# Supplementary Note: Single-Residue Edits at an Antibody–Ferredoxin Interface

## The chemical problem

The target is a ferredoxin, one of a family of small iron–sulfur proteins that carry electrons. The site considered here is awkward because it mixes two kinds of surface. Greasy side chains and cysteines lie close to a set of aspartates and glutamates, and much of the site is loop, where the target's own backbone is open to hydrogen bonding. A binder therefore has to bury nonpolar surface and answer negative charge within the same small footprint.

The binder is an antibody Fv, with one heavy and one light variable domain. Everything below is computed, not measured: a model predicts each structure, and its scoring of the interface decides how each edit is judged. Whether any of these antibodies binds in reality is unknown. Each mutant is compared with the parent sequence, meaning the best design so far, and an edit that ranks higher becomes part of the parent. Residues are numbered sequentially along each chain shown.

Target (ferredoxin): MADLSLKWKQNMHGKMFVDQSCIACDACVLAAPDNFKMDEDEGHAFVSKQPASAEEEAACKEAMDGCPVEAIGDFGEQEEA

Starting antibody, heavy and light chains: VH: QVQLQQSGPGLVKPSGTLSLTCAVSGASPLRNGLSSWVRQSPGRGLEWIGGIPLNQSAYYSPSLKSRVTMSVDQPKNQFSLHLTSVTAADTAVYYCARFPGGFLYWGQGTLVTVSS VL: DIQLTQSPSSLSVSVGDRVTITCRASQANGIERAWYQQKPGKAPKLLLYAASKLQSGVPSRFSGSGSGTDFTLTISSLQPEDFATYYCQHFKREMFFGGGTKVEIK

A model of the two together, with the target as the first chain:
Amino acid sequence: MADLSLKWKQNMHGKMFVDQSCIACDACVLAAPDNFKMDEDEGHAFVSKQPASAEEEAACKEAMDGCPVEAIGDFGEQEEA
Amino acid sequence: QVQLQQSGPGLVKPSGTLSLTCAVSGASPLRNGLSSWVRQSPGRGLEWIGGIPLNQSAYYSPSLKSRVTMSVDQPKNQFSLHLTSVTAADTAVYYCARFPGGFLYWGQGTLVTVSS
Amino acid sequence: DIQLTQSPSSLSVSVGDRVTITCRASQANGIERAWYQQKPGKAPKLLLYAASKLQSGVPSRFSGSGSGTDFTLTISSLQPEDFATYYCQHFKREMFFGGGTKVEIK
């Protein structure tokens, strides 16, 4: 399960986030190319755009469900703020 | 460039514990990513043993779960495998391996023989 | 447990042949699929990941395709250096390897 306290700072603010357990497998970028990008220098994915359509919501859910290490969460708006 | 160097004994007595260590150099790979062990025995091909994502509990192959533990020593940039109660069926070449992408980086392999 | 069935288990081919290796998962797949090449005495080498993405330094004659429970590795024109055993991998949380396909040059 993704850990909100370990989310990458590069994530666009919103419900979707990538945490520091990401293994850079590229699966989420392939599933949701409009919403995730790979930071190749730091070796992890991040949310570049929060989903803005039903199609993007479905793609982000596929990316989250398919992450082999469960590094993607959809509760990013539940942070301490 | 990232290199994985394995160490540990190649001979283990039955019912003993197999212990291997993988040292990672050339990057800061234990801050993110997945550290894993894979083994290969004659006639069985490749078998994933388990993996440790950063700051998550290790997770293991269901067939080995009761006998395996893995750990990370971040200051030393090392991760380790312990497999208990070994039998002849655990004789194999053991590899450490790491993402990204898939298992891109592999150790050199360690043949571990379980024999009296 | 998910089982991966690779077929064929071995094949004997000539230089220049098109080679197709298939991998079938026993259950609906996770998103990630990878392929590895292994030569005797060596660790496996990553060829493809994310179903069809070619790892840097791997010749373009290697390609991957498929969806659902079935996916394939294709070598479009086999070269002598492609003699090896090939493994598929399927993963979501737990990771599984296929049984391997030994490709021998006729």
């Amino acid at each position: 399960m993704a850990d909100l306290s370990l989310k990458w700072k590069q994530n666009m603010h919103g419900k979707m986030f990538v945490d520091q357990s990401c293994i850079a497998c590229d699966a989420c970028v392939l599933a949701a190319p409009d919403n995730f990008k790979m930071d190749e220098d730091e070796g992890h994915a991040f949310v570049s755009k929060q989903p803005a359509s039903a199609e993007e919501e479905a793609a982000c859910k596929e990316a989250m469900d398919g992450c082999p290490v469960e590094a993607i969460g959809d509760f990013g708006e539940q942070e301490e703020a | 460039q990232v290199q994985l160097q394995q160490s540990g004994p190649g001979l283990v007595k039955p019912s003993g514990t197999l212990s291997l260590t993988c040292a990672v150099s050339g990057a800061s790979p234990l801050r993110n990513g997945l550290s894993s062990w894979v083994r290969q025995s004659p006639g069985r091909g490749l078998e994933w043993i388990g993996g440790i994502p950063l700051n998550q509990s290790a997770y293991y192959s269901p067939s080995l779960k009761s006998r395996v533990t893995m750990s990370v020593d971040q200051p030393k940039n090392q991760f380790s495998l312990h497999l208990t109660s070994v039998t002849a069926a655990d004789t194999a070449v053991y590899y450490c391996a790491r993402f990204p992408g898939g298992f891109l980086y592999w150790g050199q392999g360690t043949l571990v023989t379980v024999s009296s | 447990d998910i089982q991966l069935t690779q077929s064929p288990s071995s094949l004997s081919v000539s230089v220049g042949d098109r080679v197709t290796i298939t991998c079938r998962a026993s259950q609906a797949n996770g998103i990630e699929r990878a392929w590895y090449q292994q030569k005797p005495g060596k660790a496996p080498k990553l060829l493809l990941y994310a179903a069809s993405k070619l790892q840097s330094g791997v010749p373009s004659r290697f390609s991957g395709s498929g969806s659902g429970t079935d996916f394939t590795l294709t070598i479009s024109s086999l070269q002598p250096e492609d003699f090896a055993t090939y493994y598929c991998q399927h993963f979501k949380r737990e990771m599984f390897f296929g049984g391997g396909t030994k490709v021998e040059i006729k």

In the starting model, heavy Phe99 packs on target Ile23 and heavy Pro53 on target Val69. Heavy Gln56 hydrogen-bonds to target Ser21 and to the backbone of Val69. On the light chain, Lys53 and Arg93 form salt bridges with target Asp26 and Glu70, Phe91 packs on Pro68, Glu32 packs on Cys25 and Ala27, and Lys92 hydrogen-bonds to the backbone of Asp65.

## Light K53I

This edit replaces a lysine in CDR-L2 with isoleucine, and the mutant ranks lower than the parent sequence. Light Lys53 forms a salt bridge with target Asp26, while Ile53 has no contact that the model places with confidence. The likely reason is charge: a neutral, greasy side chain cannot pair with an aspartate. The parent keeps Lys53.

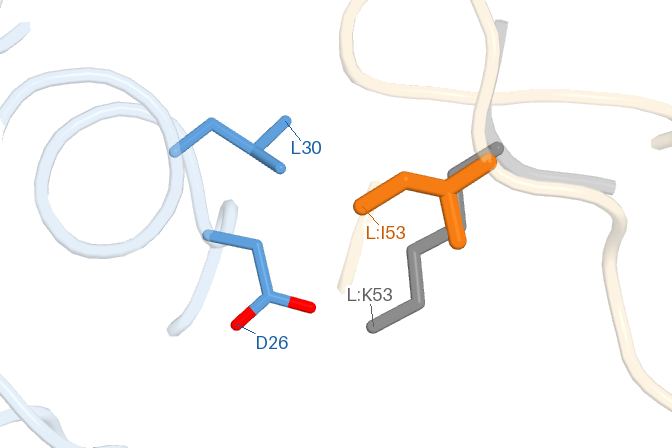
Light K53I near target Asp26 and Leu30, with the old side chain in gray, the new one in orange and the target's residues in blue. Dashes in these pictures mark polar contacts in a single prediction; some don't hold up in repeat predictions, and the text doesn't count them.

## Light I31G

Here an isoleucine in CDR-L1 becomes glycine. The mutant ranks higher, and the edit is carried forward. Light Ile31 makes only marginal contact with target Ala27 and Gly66, whereas Gly31 forms a backbone-to-backbone hydrogen bond with Gly66. Elsewhere, heavy Tyr59 now packs on Val69 and light Lys92 on Cys67 and Pro68, while heavy Leu54 loses its packing on Gln20. Removing a bulky side chain that contributes little may let the two backbones meet.

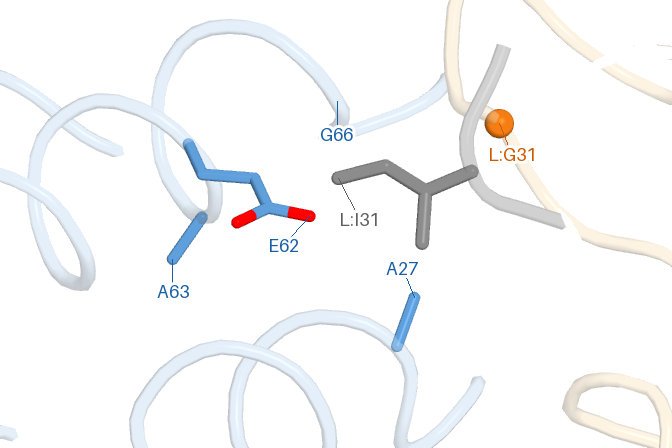
Light I31G beside target Ala27, Glu62, Ala63 and Gly66.

## Light A51I

In CDR-L2, alanine 51 is exchanged for isoleucine, and the model expects the edit to help binding. It joins the parent sequence. Light Ala51 has no steady contact with the target; Ile51 packs on target Leu30. Light Lys53 also gains a salt bridge with Glu40, although light Lys92 no longer packs on Pro68. A plausible reading is that the larger nonpolar side chain reaches a greasy neighbor that alanine is too short to touch.

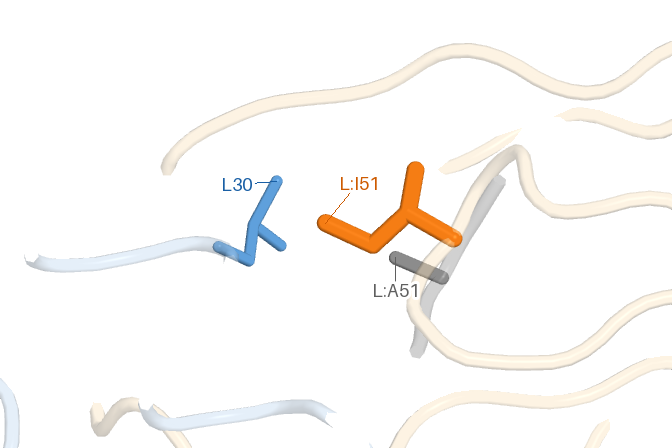
Light A51I facing target Leu30.

## Heavy Y59F

This edit takes a single hydroxyl group off a tyrosine in CDR-H2. By the model, the mutant is less likely to bind, and the parent stays as it is. Heavy Tyr59 both packs on target Val69 and hydrogen-bonds to that residue's backbone. Phe59 keeps the packing but loses the hydrogen bond, as it must without the hydroxyl. That loss probably accounts for the lower rank, since no other change in contacts stands out.

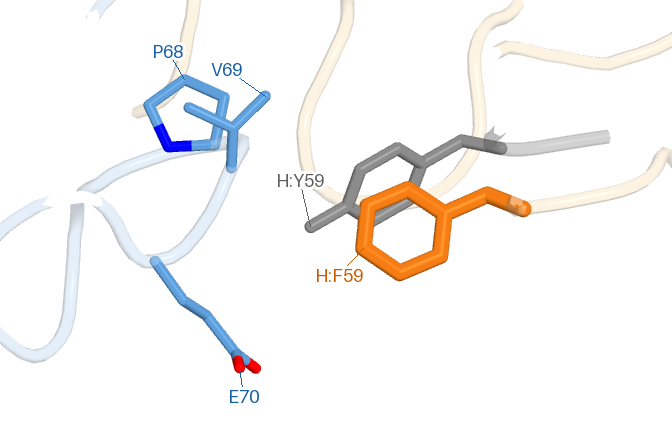
Heavy Y59F at target Pro68, Val69 and Glu70.

## Heavy F99W

A phenylalanine in CDR-H3 becomes tryptophan, and the mutant ranks far lower. Heavy Phe99 packs on target Ile23 and Cys25; Trp99 holds only Cys25, and the whole predicted pose shifts. Three contacts disappear with it: the heavy Arg31 salt bridge with Glu42, heavy Pro53 packing on Val69, and the heavy Gln56 hydrogen bond to Ser21. Light Lys92 gains a hydrogen bond to the backbone of Cys67. Tryptophan may simply be too large here, though the shift makes it hard to separate cause from consequence. Phe99 remains.

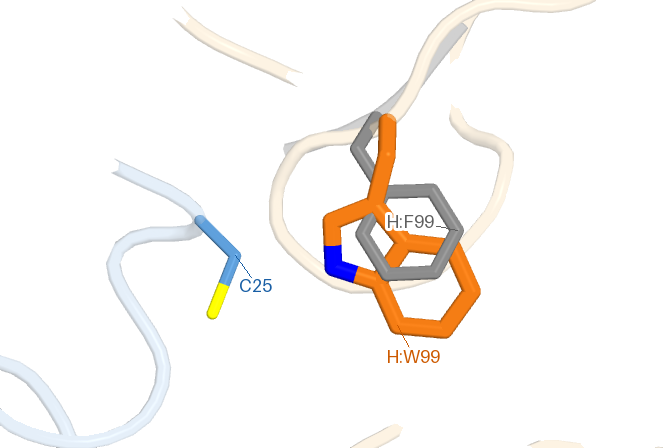
Heavy F99W near target Cys25, with the old binder laid onto the new pose.

## Heavy F99G

The same position is now cut back to glycine, and this edit, too, is expected to hurt. Gly99 has no steady contact with the target, so the packing of Phe99 on Ile23 and Cys25 is gone. The mutant also loses the heavy Arg31 salt bridge with Glu42, heavy Pro53 packing on Val69 and the heavy Gln56 hydrogen bond to Ser21. A new backbone-to-backbone hydrogen bond from heavy Gly33 to Ile23 does not make up for this in the ranking. The simplest inference is that glycine has no side chain with which to fill the greasy spot. The parent is unchanged.

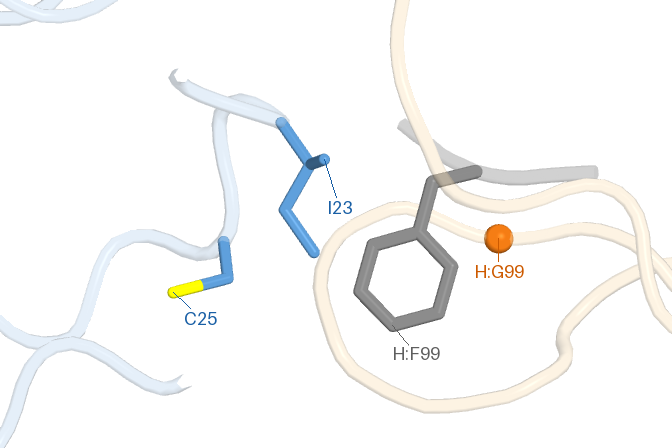
Heavy F99G beside target Ile23 and Cys25.

## Light G31S

Glycine 31, already part of the parent sequence, is replaced by serine. The mutant ranks lower and is set aside. Gly31 bonds backbone to backbone with target Gly66; Ser31 instead uses its side chain to hydrogen-bond to the Gly66 backbone. Light Lys92 also stops packing on Gly66. Even a small side chain may interfere with the close backbone contact, and the replacement hydrogen bond does not appear to be worth as much.

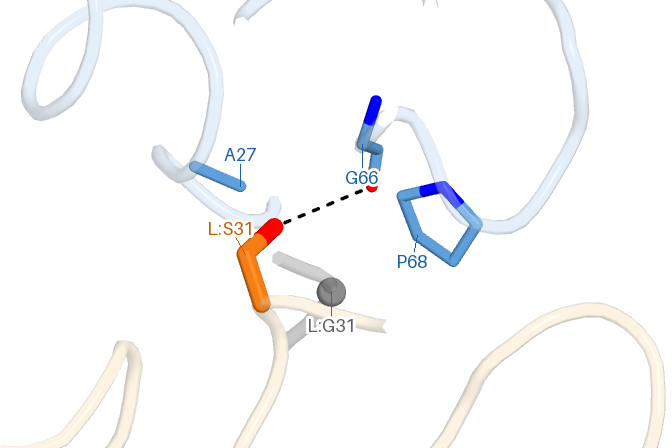
Light G31S around target Ala27, Gly66 and Pro68.

## Light I51Y

Isoleucine 51 gives way to tyrosine, and the predicted effect is a large loss. Ile51 packs on target Leu30, while Tyr51 finds no steady contact. The damage spreads further: heavy Leu34 no longer packs on Ile23, heavy Tyr59 loses its hydrogen bond to the backbone of Val69, and light Lys53 loses its salt bridge with Glu40. The bulkier, more polar tyrosine seems a poor match for the place beside Leu30 that isoleucine fills. Ile51 stays.

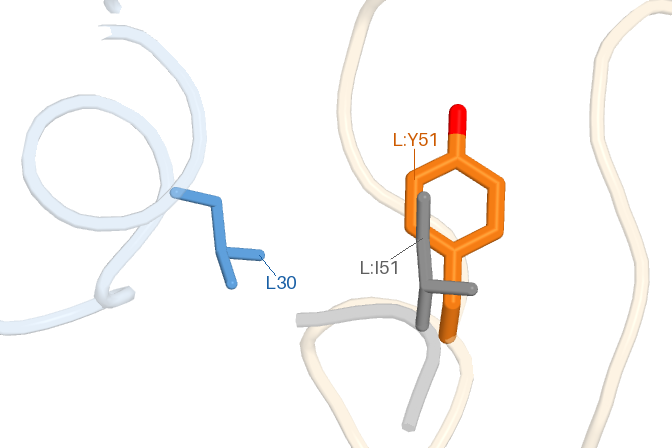
Light I51Y at target Leu30.

## Light E32T

In CDR-L1, a glutamate becomes threonine, and the mutant ranks about level with the parent sequence. Both side chains pack on target Cys25. The one recorded loss lies elsewhere, in the heavy Arg31 salt bridge with Glu42. It seems that the negative charge of Glu32 adds little, which is reasonable given that its listed contact is packing, not charge pairing. With no gain to justify a change, the parent keeps Glu32.

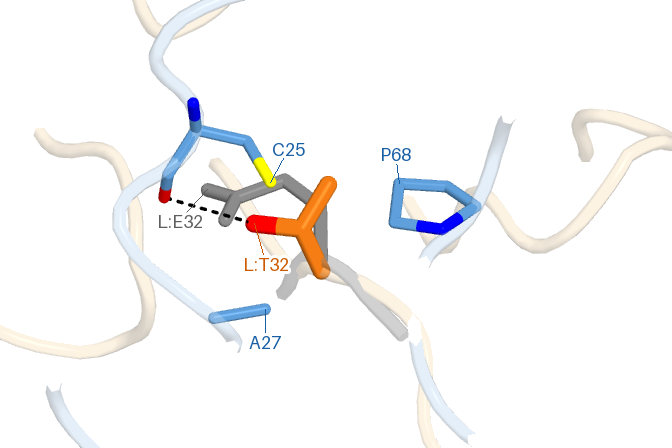
Light E32T near target Cys25, Ala27 and Pro68.

## Heavy L34N

Leucine 34 in CDR-H1 is swapped for asparagine, an edit that ranks far lower. Both residues pack on target Ile23, so the position does not lose its contact outright. Other contacts are exchanged. Heavy Gly101 gains a backbone-to-backbone hydrogen bond with Ile23, light Tyr49 packs on Cys25 and light Lys53 packs on Asp26. In return, the heavy Arg31 salt bridge with Glu42, heavy Pro53 packing on Val69 and heavy Gln56 packing on Ser21 are lost. A polar amide is probably a worse partner for isoleucine than leucine is. Leu34 is retained.

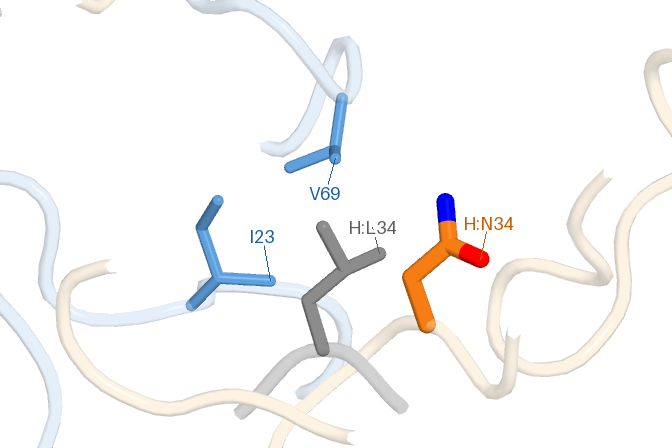
Heavy L34N beside target Ile23 and Val69.

## Light A50F

This edit puts a phenylalanine in place of a small alanine in CDR-L2, and the model considers the mutant less likely to bind. Light Ala50 packs on target Asp26; Phe50 packs on Ala27 instead, and the pose shifts. Heavy Gln56 loses its hydrogen bonds to Ser21 and to the backbone of Val69, and heavy Tyr59 loses its packing on Val69. The large ring may not fit where alanine does. The parent sequence stands.

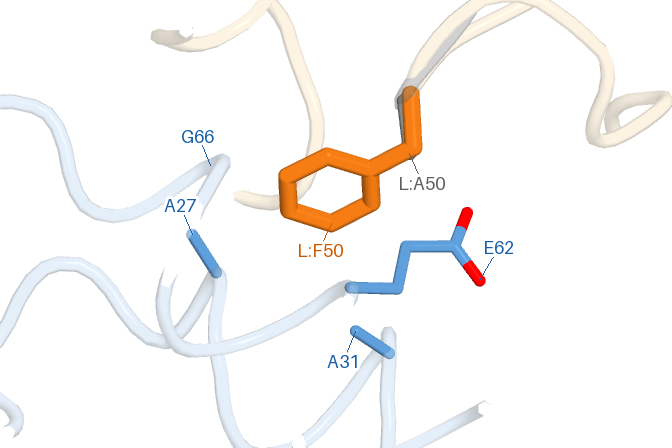
Light A50F near target Ala27, Ala31, Glu62 and Gly66, with the old binder laid onto the new pose.

## Light A50S

Serine, only slightly larger than alanine, is tried at the same position, and it also ranks lower. Ser50 has only weak contact with target Cys25, Ala27 and Leu30, and the packing on Asp26 is lost. Heavy Asn32 gains packing on Gly43, but heavy Leu34 comes away from Ile23, and heavy Gln56 and heavy Tyr59 both lose hydrogen bonds to the backbone of Val69. Bulk alone can hardly explain this result, and the contacts do not show why so small an edit reaches so far. Ala50 remains.

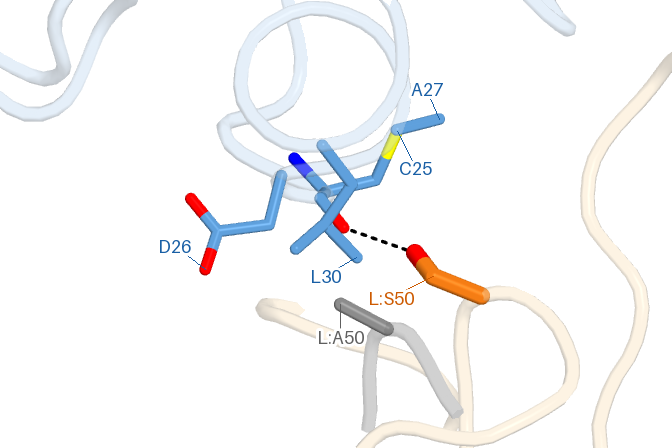
Light A50S among target Cys25, Asp26, Ala27 and Leu30.

## Light K53Y

Lysine 53 is tested again, this time as tyrosine, and the mutant ranks lower. In the current parent, light Lys53 forms salt bridges with both Asp26 and Glu40 of the target. Tyr53 still packs on Asp26 but has no positive charge to offer either acid, which is the likely reason for the drop. Lysine is kept.

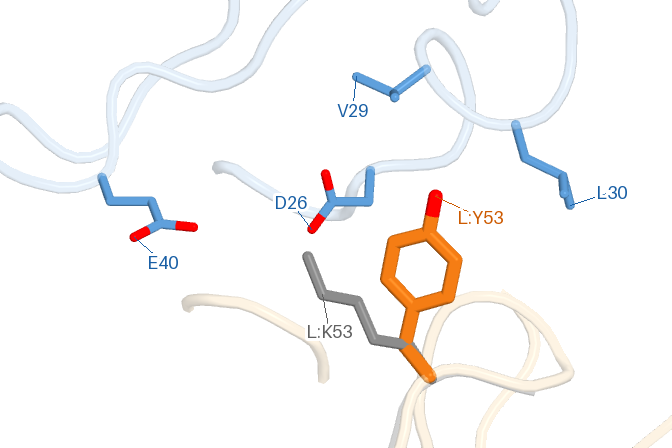
Light K53Y facing target Asp26, Val29, Leu30 and Glu40.

## Light K92N

In CDR-L3, lysine 92 becomes asparagine. The mutant ranks higher, and the edit enters the parent sequence. At the position itself nothing obvious changes, since both residues hydrogen-bond to the backbone of target Asp65 and pack on Gly66. The gains are in neighboring residues: heavy Tyr59 hydrogen-bonds to Glu70, and light Arg93 hydrogen-bonds to the backbone of Asp65. These may contribute, but the contacts do not explain why asparagine brings them about.

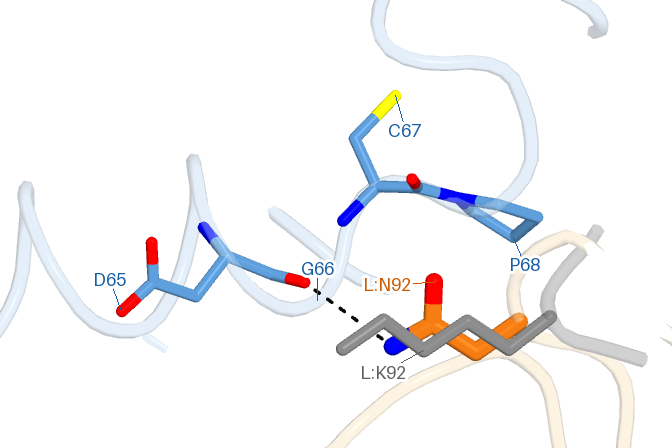
Light K92N at target Asp65, Gly66, Cys67 and Pro68.

## Light G30I

Glycine 30 in CDR-L1 is replaced by isoleucine, and the edit is predicted to hurt. Gly30 scarcely meets target Gly66, whereas Ile30 packs on Glu62 and Gly66. This added contact comes with a loss next door, where light Gly31 gives up its backbone-to-backbone hydrogen bond with Gly66. The bulk of isoleucine may disturb that close approach. The parent keeps Gly30.

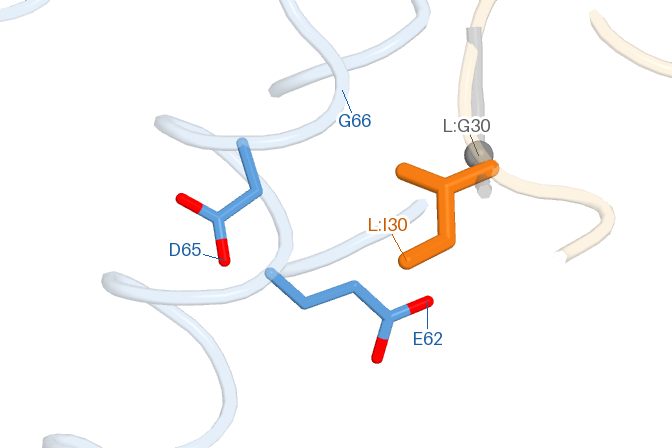
Light G30I beside target Glu62, Asp65 and Gly66.

## Heavy F99W in the current parent

The tryptophan edit is repeated now that the parent carries light Asn92, and again the mutant ranks far lower. This time Trp99 packs on both target Ile23 and Cys25, just as Phe99 does. The only listed loss is light Tyr49 packing on Asp26. So small a difference does not explain so large a drop; the size of tryptophan remains a possible cause, not a demonstrated one. Phe99 stays.

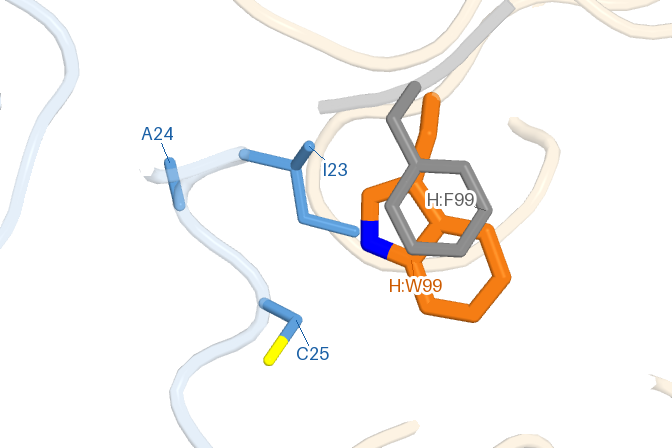
Heavy F99W in the current parent, near target Ile23, Ala24 and Cys25.

## Heavy G101R

Glycine 101 in CDR-H3 becomes arginine, and the mutant ranks lower. Heavy Gly101 forms a backbone-to-backbone hydrogen bond with target Ala24. In Arg101 that bond moves to Ile23, and the new side chain hydrogen-bonds to the backbone of Glu40. Heavy Gly33 gains a backbone-to-backbone hydrogen bond with Gln20, the backbone of heavy Leu54 one to Ser21, and heavy Asn55 one to Asp19. Against these, heavy Asn32 loses its hydrogen bond to the backbone of Glu42, heavy Leu34 its packing on Ile23, and heavy Gln56 its hydrogen bond to Ser21. A large side chain in place of glycine may force this rearrangement, and positive charge near acidic residues does not rescue it. The parent is unchanged.

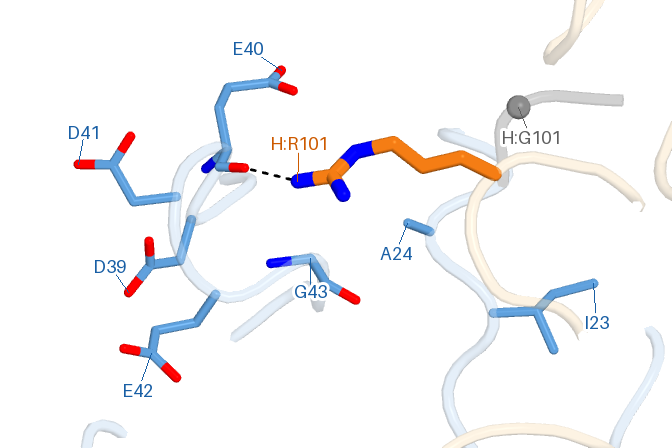
Heavy G101R near target Ile23, Ala24, Asp39, Glu40, Asp41, Glu42 and Gly43.

## The final design

The best design carries three light-chain edits, I31G, A51I and K92N, and ranks far higher than the starting antibody. The model is moderately confident in its predicted interface.

Final antibody, heavy and light chains: VH: QVQLQQSGPGLVKPSGTLSLTCAVSGASPLRNGLSSWVRQSPGRGLEWIGGIPLNQSAYYSPSLKSRVTMSVDQPKNQFSLHLTSVTAADTAVYYCARFPGGFLYWGQGTLVTVSS VL: DIQLTQSPSSLSVSVGDRVTITCRASQANGGERAWYQQKPGKAPKLLLYAISKLQSGVPSRFSGSGSGTDFTLTISSLQPEDFATYYCQHFNREMFFGGGTKVEIK

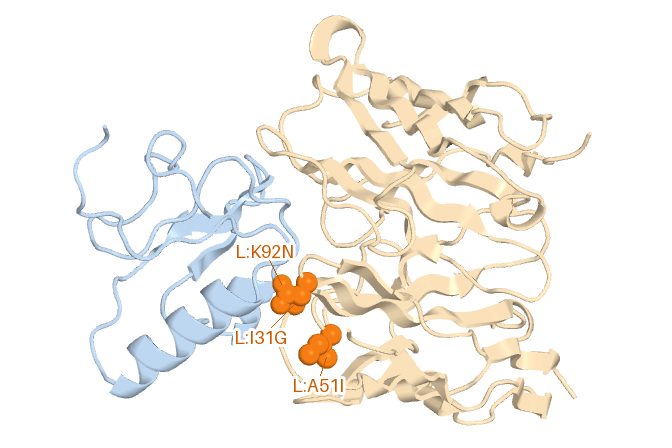
The whole final complex, with the target in pale blue, the binder in pale orange and the side chains that differ from the start as orange spheres.

## What this target wants from a binder

The predictions favor a nonpolar core on the heavy chain. Position 99 does best as phenylalanine, with glycine ranking lower and tryptophan far lower, and position 34 prefers leucine to asparagine; both face target Ile23. Heavy Tyr59 should keep its hydroxyl as well as its ring, because Val69 offers both a greasy surface and a backbone to bond. Heavy Gly101 is better left without a side chain, at least when the alternative is arginine.

On the light chain, position 53 calls for a positive charge to meet Asp26 and Glu40, and neither isoleucine nor tyrosine replaces it. Charge is not a general remedy, however, since asparagine ranks above lysine at position 92, for reasons the contacts leave open. Position 51 suits a mid-sized nonpolar side chain against Leu30. Position 50 favors alanine over both phenylalanine and serine, though the serine result is hard to explain. Glycines at 30 and 31 appear to protect the backbone contact with Gly66, while position 32 tolerates glutamate or threonine about equally.

The main things to avoid, by these predictions, are bulk where the chains run close together, polar groups set against the greasy patch, and the loss of a charge that already has an acidic partner. A new contact is not in itself a gain: several mutants acquire one and still rank lower, often while contacts elsewhere are lost.